User: What is the target, and where is its site?

Expert: It is a phage tail assembly protein from Archaeoglobus sp., possibly just one domain. The site spans several helices and an adjoining loop. Every gain, loss or tie described here is a computed estimate, as is every structure; nothing is measured.

User: The binder is a nanobody, and both chains are numbered sequentially.

Target: MEKKVTINGREFTAREPAGYEVDRFIVEFLDDNMQPIREKIPEANVALIKMVFGLSEEEIKQLPNSVYRKLTEEAGNFIVGMNEDEQKK

Starting design: QVQLVESGGGLVQAGGSLRLSCAASGFTSKFYVMHWYRQAPGKEREWVAAILSLNDLTHYADSVKGRFTISRDNAKNTVYLQMNSLKPEDTAVYYCNVVDLSLGTEIKEYWGQGTQVTVSS

The predicted pose of the binder on its target:
């Protein structure tokens, strides 16, 4: 399932990431107590946007701060929202 | 304004059970980790359990494995800690903590006020 998100007049397409990508995210960016690793937060945000929106790291690093923040939020909500929709039916 | 409210604490005999609740209001992120921590008098705060909102992956401190179960009710925006086979050393104030995983350069986290659990021998 894909979802289109428009931020400041620019369109981005969210898509379901591979399960392996999600597993790699958990292993790389959370510690053994499932707390975020502070030193890796920028990389975690880049990884989240890459796996949901398909942007390159180069593109993500050039995004205006407001777009970057909104994409991070929308990516997280998209992944969880897909699971919620599947559980309803 | 994000608020976390714990409930369900109380006095219980060793071997008994309690179920703690943490109700969140004002929290809009769906991508988060919820934790339970506890702090006994005169001791450092101790991590107890965690649950990831995405897939309900759980993780537990060794001292509570097999006795405590963390779970989540997304519809009620509430997280639970089922505590079985309670021991006097489980006596503590229990805190819930929510960490928003869609943070930028700093961690967005929120803490409740805590609920007292007292396990008598």
């Amino acid at each position: 399932m894909e979802k289109k998100v428009t931020i400041n007049g620019r369109e981005f397409t969210a898509r379901e990431p591979a399960g392996y990508e999600v597993d790699r995210f958990i292993v790389e960016f959370l510690d053994d107590n499932m707390q975020p690793i502070r030193e890796k937060i920028p990389e975690a945000n880049v990884a989240l946007i890459k796996m949901v929106f398909g942007l390159s790291e180069e593109e993500i690093k050039q995004l205006p701060n407001s777009v970057y923040r909104k994409l991070t939020e929308e990516a997280g909500n998209f992944i969880v929202g897909m699971n919620e929709d599947e559980q309803k039916k | 304004q994000v608020q976390l409210v714990e409930s369900g604490g109380g006095l219980v005999q060793a071997g008994g059970s309690l179920r703690l609740s943490c109700a969140a209001s004002g929290f809009t992120s769906k991508f988060y980790v919820m934790h339970w921590y506890r702090q006994a008098p005169g001791k450092e705060r101790e991590w107890v359990a965690a649950i990831l909102s995405l897939n309900d992956l759980t993780h537990y401190a060794d001292s509570v494995k097999g006795r405590f179960t963390i779970s989540r009710d997304n519809a009620k925006n509430t997280v639970y800690l089922q505590m079985n086979s309670l021991k006097p050393e489980d006596t503590a104030v229990y805190y819930c903590n929510v960490v928003d995983l869609s943070l930028g350069t700093e961690i967005k986290e929120y803490w409740g006020q805590g609920t007292q659990v007292t396990v008598s021998s």

Round one is Phe31Val + Ala50His. How does it fare?

Expert: It ranks lower. In the start, CDR1's Phe31 rests against target Phe25, Leu48, Gly76 and Val80, and CDR2's Ala50 against target Met34. The variant has no reliable pose, but valine may underfill the first spot or histidine crowd the second.

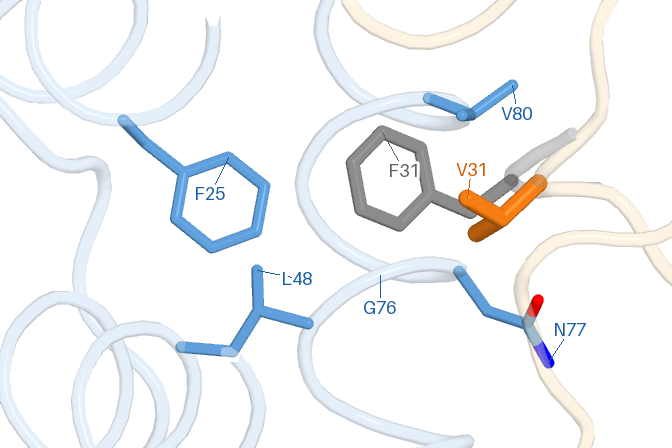
Phe31Val near target Phe25, Leu48 and Val80, with the old side chain gray, the new orange and the target's residues blue. Each close-up shows one of several predicted models, with close polar atoms joined by dashes; the description keeps to bonds found in a majority of the models.

User: What about Phe31Ile + Ala50Gln?

Expert: This ranks far lower, again without a dependable pose. Isoleucine is hydrophobic but lacks the broad ring, while glutamine adds polar bulk beside target Met34. Either could be responsible.

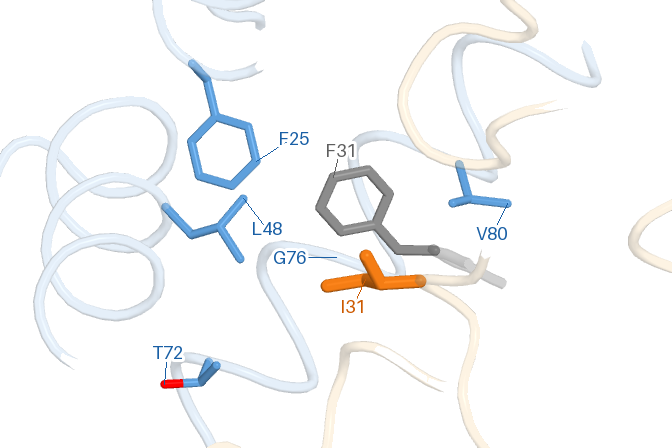
Phe31Ile beside target Phe25, Leu48 and Val80.

User: And Leu57Val + Ser102Pro?

Expert: It ranks about level, so the start remains the baseline. CDR3's Pro102 packs against target Thr72, which serine only brushes. However, CDR2's shortened residue 57 nearly loses target Met34, and binder Lys30 loses its backbone hydrogen bond to target Asn77. These effects may cancel.

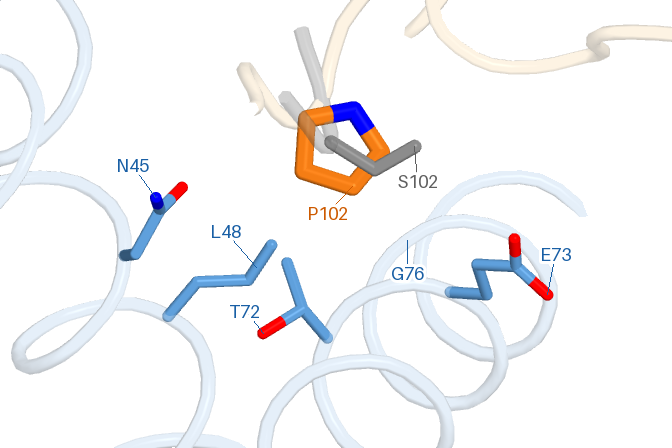
Ser102Pro near target Thr72 and Glu73.

User: Round four is Lys30Asn + Leu52Ala + Leu54Val.

Expert: It outperforms the start in silico and becomes the baseline. In CDR1, Asn30 trades lysine's salt bridge with target Glu84 for a hydrogen bond to Asp85. In CDR2, Ala52 eases away from target Ile26 and Met34, while Val54 keeps target Ile79 and Val80 and adds Val22.

Binder Trp47, Asn55 and Asn97 gain hydrogen bonds to the target's Asn33 backbone, Asp23 and Gln35, respectively. Smaller side chains may let the binder settle better, though the credit belongs to the set.

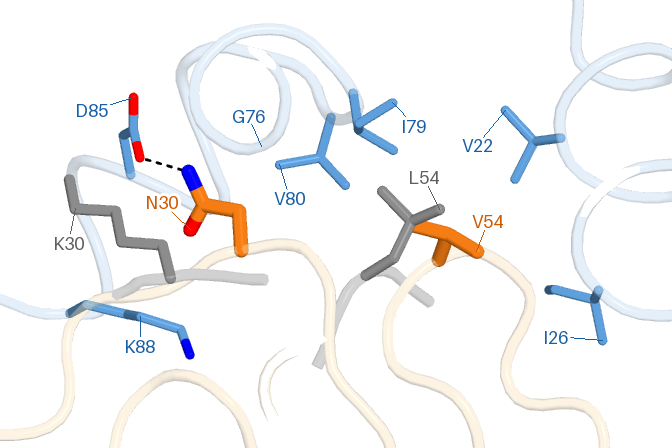
Lys30Asn and Leu54Val with target Val22, Ile79, Val80 and Asp85.

User: How does Thr28Tyr + Ser29Gln + Leu101Gly do?

Expert: It ranks much lower, and its placement is uncertain. In the baseline's CDR1, Thr28 grazes target Lys88 and Ser29's backbone hydrogen-bonds to it. CDR3's Leu101 meets target Leu30, so glycine would remove a hydrophobic contact and might loosen the loop.

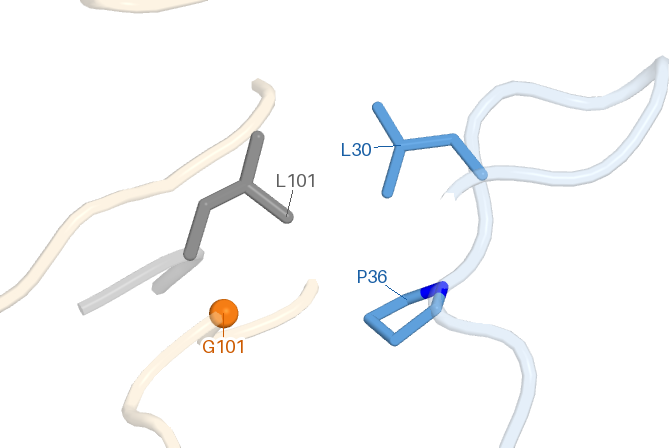
Leu101Gly near target Leu30 and Pro36.

User: What happens with Val33Thr + Ser102Val?

Expert: The pair ranks higher and is carried forward as the baseline. CDR1's Thr33, shaped like valine, still packs against target Met34 and adds a hydrogen bond to its backbone. Val102 turns serine's glancing contacts into packing with target Leu48 and Thr72. Binder His59 also regains a hydrogen bond to the target's Asp32 backbone. Together these seem to outweigh lost packing with target Arg69 and Ile41.

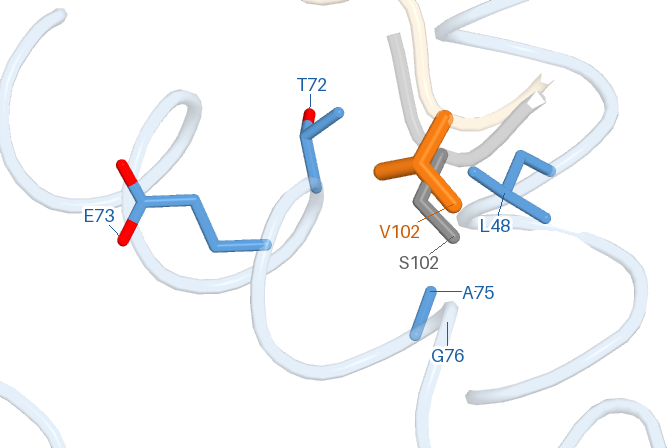
Ser102Val beside target Leu48 and Thr72.

User: Round seven is His59Arg + Gly104Thr + Ile107Trp.

Expert: It underperforms badly in silico. CDR2's Arg59 keeps target Met34 but loses the bond to Asp32. In CDR3, Thr104 loses glycine's backbone hydrogen bond to target Asn45, and Trp107 keeps target Pro36 but not Arg38. Binder Val102 also leaves target Leu48, suggesting that the added bulk displaces the loop.

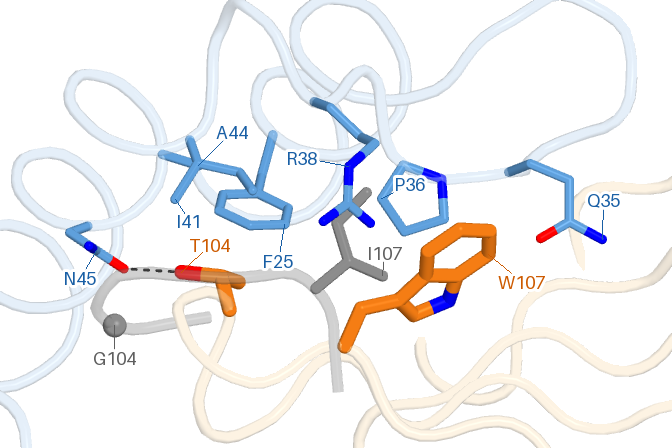
Ile107Trp and Gly104Thr near target Pro36, Arg38 and Asn45.

User: What about Leu101Arg + Leu103Ile + Ile107Leu?

Expert: That ranks far lower, with no trustworthy pose. The original CDR3 residues cover target Leu30, Pro36, Ile41 and Arg38. Arginine brings charge to a hydrophobic contact, and the other two substitutions alter branching, which may spoil the fit.

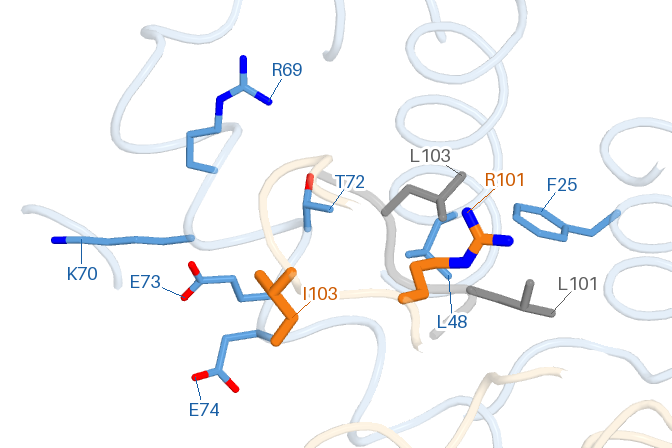
Leu101Arg and Leu103Ile, laid onto the earlier design's pose, with target Phe25, Leu48, Arg69 and Glu73.

User: And Asn30Arg + Ala50Ile?

Expert: It ranks well below the baseline, and its pose is unresolved. Binder Asn30 hydrogen-bonds to target Asp85 and Lys88, an arrangement a long, positive arginine may not reproduce. Isoleucine could also be too large beside target Met34.

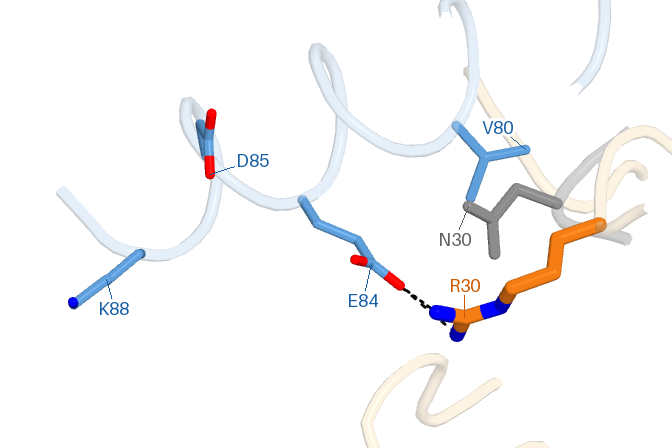
Asn30Arg near target Asp85 and Lys88.

User: Round ten is Val54Leu + Gly104Leu.

Expert: This ranks far lower, and the contacts do not explain it. Binder Leu54 still meets target Val22 and Ile79, while Leu104 keeps the bond to target Asn45 and adds packing with Thr72. Strain from replacing a flexible glycine is one possibility.

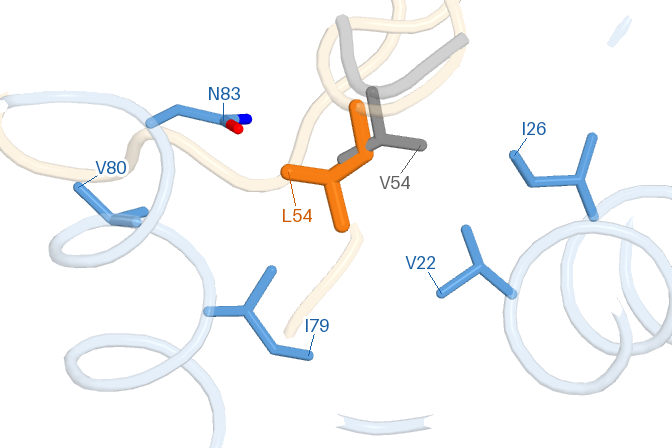
Val54Leu beside target Val22 and Ile79.

User: How about Phe31Glu + Gly104Asp + Ile107Tyr?

Expert: It underperforms heavily in silico, with no clear placement. Binder Phe31 now lies against target Phe25, Leu48 and Ile79, where burying glutamate would probably be costly. The other substitutions could disturb CDR3's contacts with target Asn45, Pro36 and Arg38.

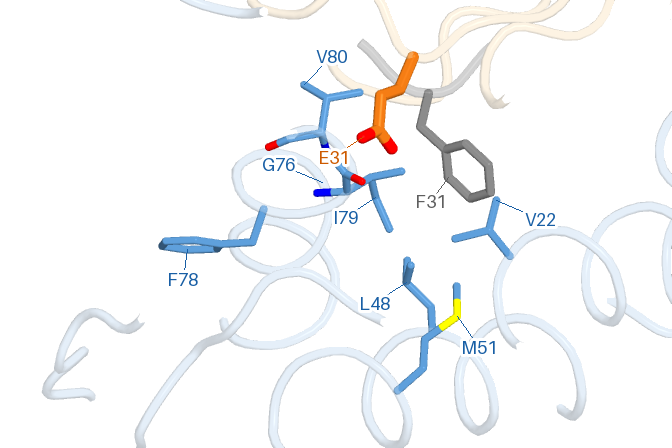
Phe31Glu, laid onto the earlier design's pose, near target Val22, Leu48 and Ile79.

User: And Gly104Thr + Thr105Asp?

Expert: The pair ranks lower. The backbone bond to target Asn45 passes from binder residue 104 to Leu103, and Val102 loses target Leu48, suggesting a shifted CDR3. Despite its opposite charge, binder Asp105 only skims target Arg69, as threonine does.

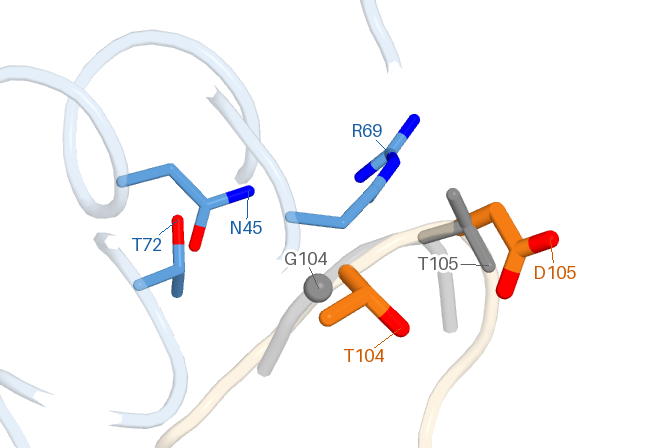
Gly104Thr and Thr105Asp near target Asn45 and Arg69.

User: Round thirteen is Leu57Ala + Val102Asp.

Expert: It ranks much lower. Binder Ala57 hardly reaches target Met34. Asp102 gives up target Leu48 and Thr72 and lies against Glu73, where like charges probably repel.

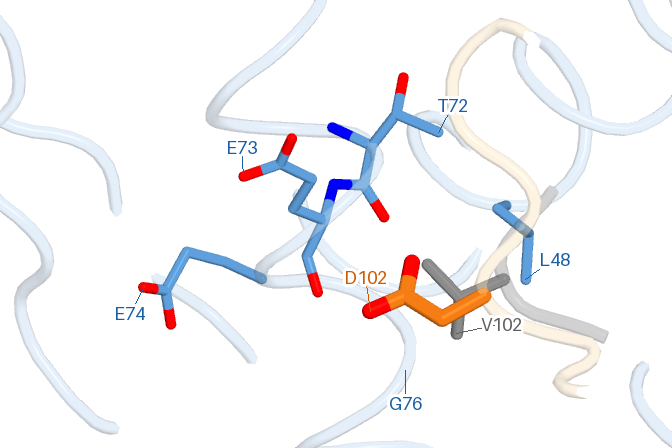
Val102Asp beside target Leu48, Thr72 and Glu73.

User: What of Val99Ile + Val102Ala + Leu103Asp?

Expert: These CDR3 substitutions rank far lower and yield no credible pose. In the baseline, Val99 and Leu103 share target Pro36, and Leu103 also meets target Ile41. Aspartate would put charge on that nonpolar surface, while alanine offers target Leu48 less to pack against.

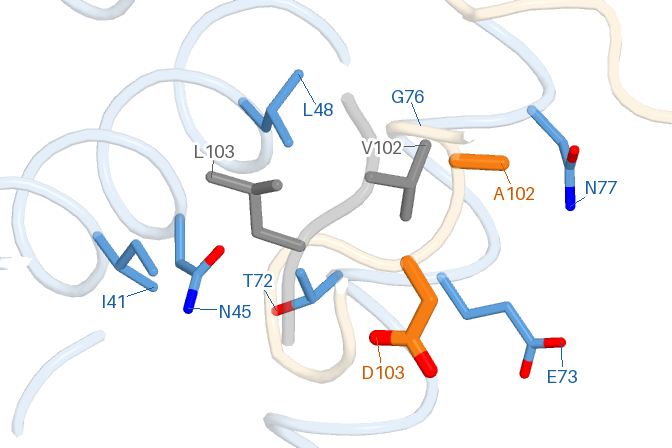
Val102Ala and Leu103Asp near target Ile41, Leu48 and Thr72.

User: What does Asn30Lys + Val102Ser do?

Expert: Restoring these starting residues underperforms sharply in silico. Binder Lys30 lacks asparagine's bonds to target Asp85 and Lys88, and Ser102 only brushes target Leu48 and Thr72. A new salt bridge from binder Lys108 to target Glu73 apparently cannot compensate.

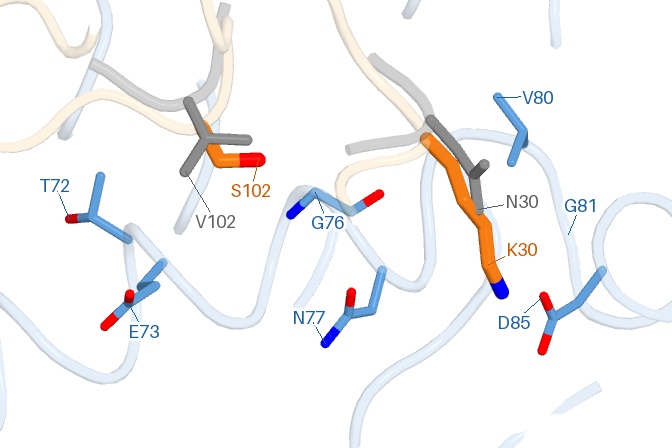
Asn30Lys and Val102Ser with target Thr72, Val80 and Asp85.

User: Round sixteen is Leu101Met + Ile107Arg.

Expert: It ranks far lower, and the pose is too uncertain to read. Methionine may fit target Leu30 less snugly than leucine. Arginine would bring positive charge to where isoleucine packs against target Pro36 and the likewise positive Arg38.

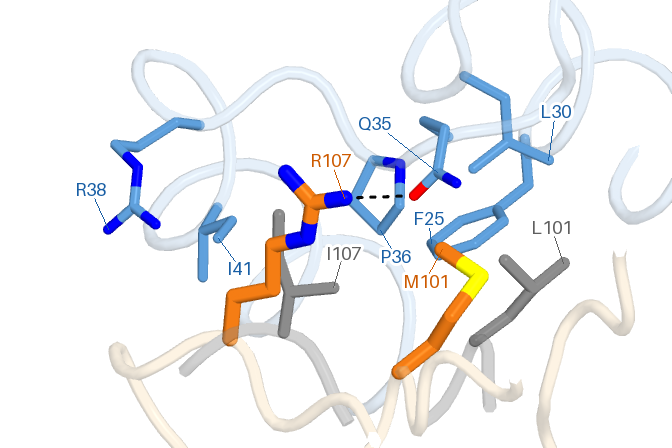
Leu101Met and Ile107Arg near target Leu30, Pro36 and Arg38.

User: And Ala52Leu + Val102Gln?

Expert: It ranks much lower. Binder Leu52 again packs against target Ile26 and Met34, but binder Trp47 and Asn55 lose their hydrogen bonds, hinting that bulk here unsettles the fit. Gln102 bonds to the target's Glu73 backbone and meets Gly76, yet abandons Leu48 and Thr72.

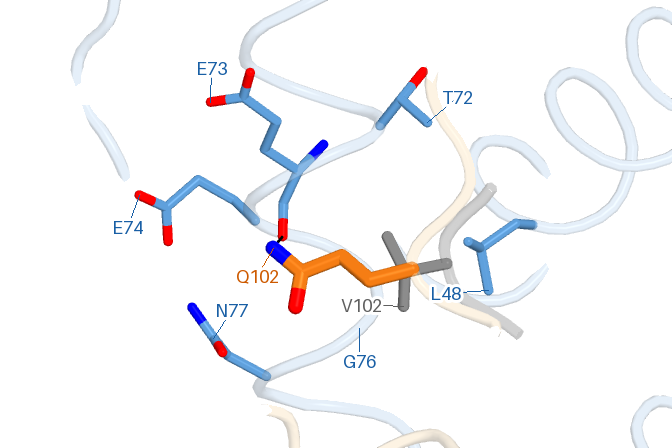
Ala52Leu's partner substitution, Val102Gln, near target Glu73 and Gly76.

User: Which design is best overall?

Expert: Round six's, carrying Lys30Asn + Val33Thr + Leu52Ala + Leu54Val + Ser102Val. It ranks far higher than the start, with moderate confidence in its predicted interface.

Final design: QVQLVESGGGLVQAGGSLRLSCAASGFTSNFYTMHWYRQAPGKEREWVAAIASVNDLTHYADSVKGRFTISRDNAKNTVYLQMNSLKPEDTAVYYCNVVDLVLGTEIKEYWGQGTQVTVSS

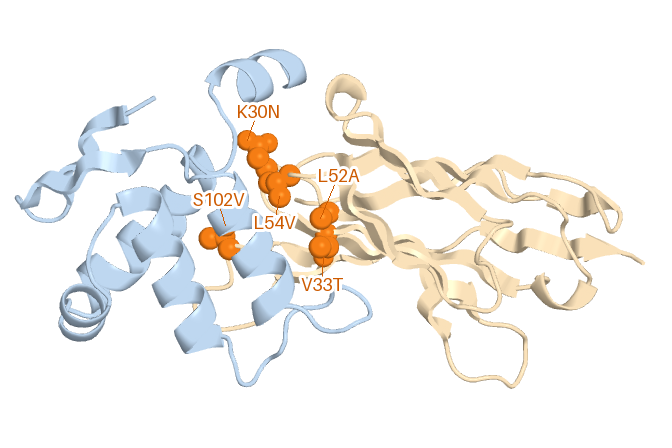
The final complex, with the target pale blue, the binder pale orange and side chains that differ from the start as orange spheres.

User: So what does this target want from a binder?

Expert: No substitution appears alone, so each preference is an inference. The predictions favor hydrophobic cover: binder Phe31 on target Phe25, Leu48 and Ile79, compact Val102 on target Leu48 and Thr72, and binder Val99, Leu101, Leu103 and Ile107 across target Leu30, Pro36 and Ile41.

Around target Met34, they favor small Ala50 and Ala52 with the longer Leu57, and Val54 nearby on target Val22 and Ile79. Binder Thr33, His35, Tyr37, Trp47, His59 and Asn97 supply hydrogen bonds to the target loop from Asp32 to Gln35. Binder Asn30 suits target Asp85 and Lys88, and Gly104 suits target Asn45.

The predictions argue against losing the ring at binder position 31, enlarging 50 or 104, making 102 polar, and placing charge on the hydrophobic contacts.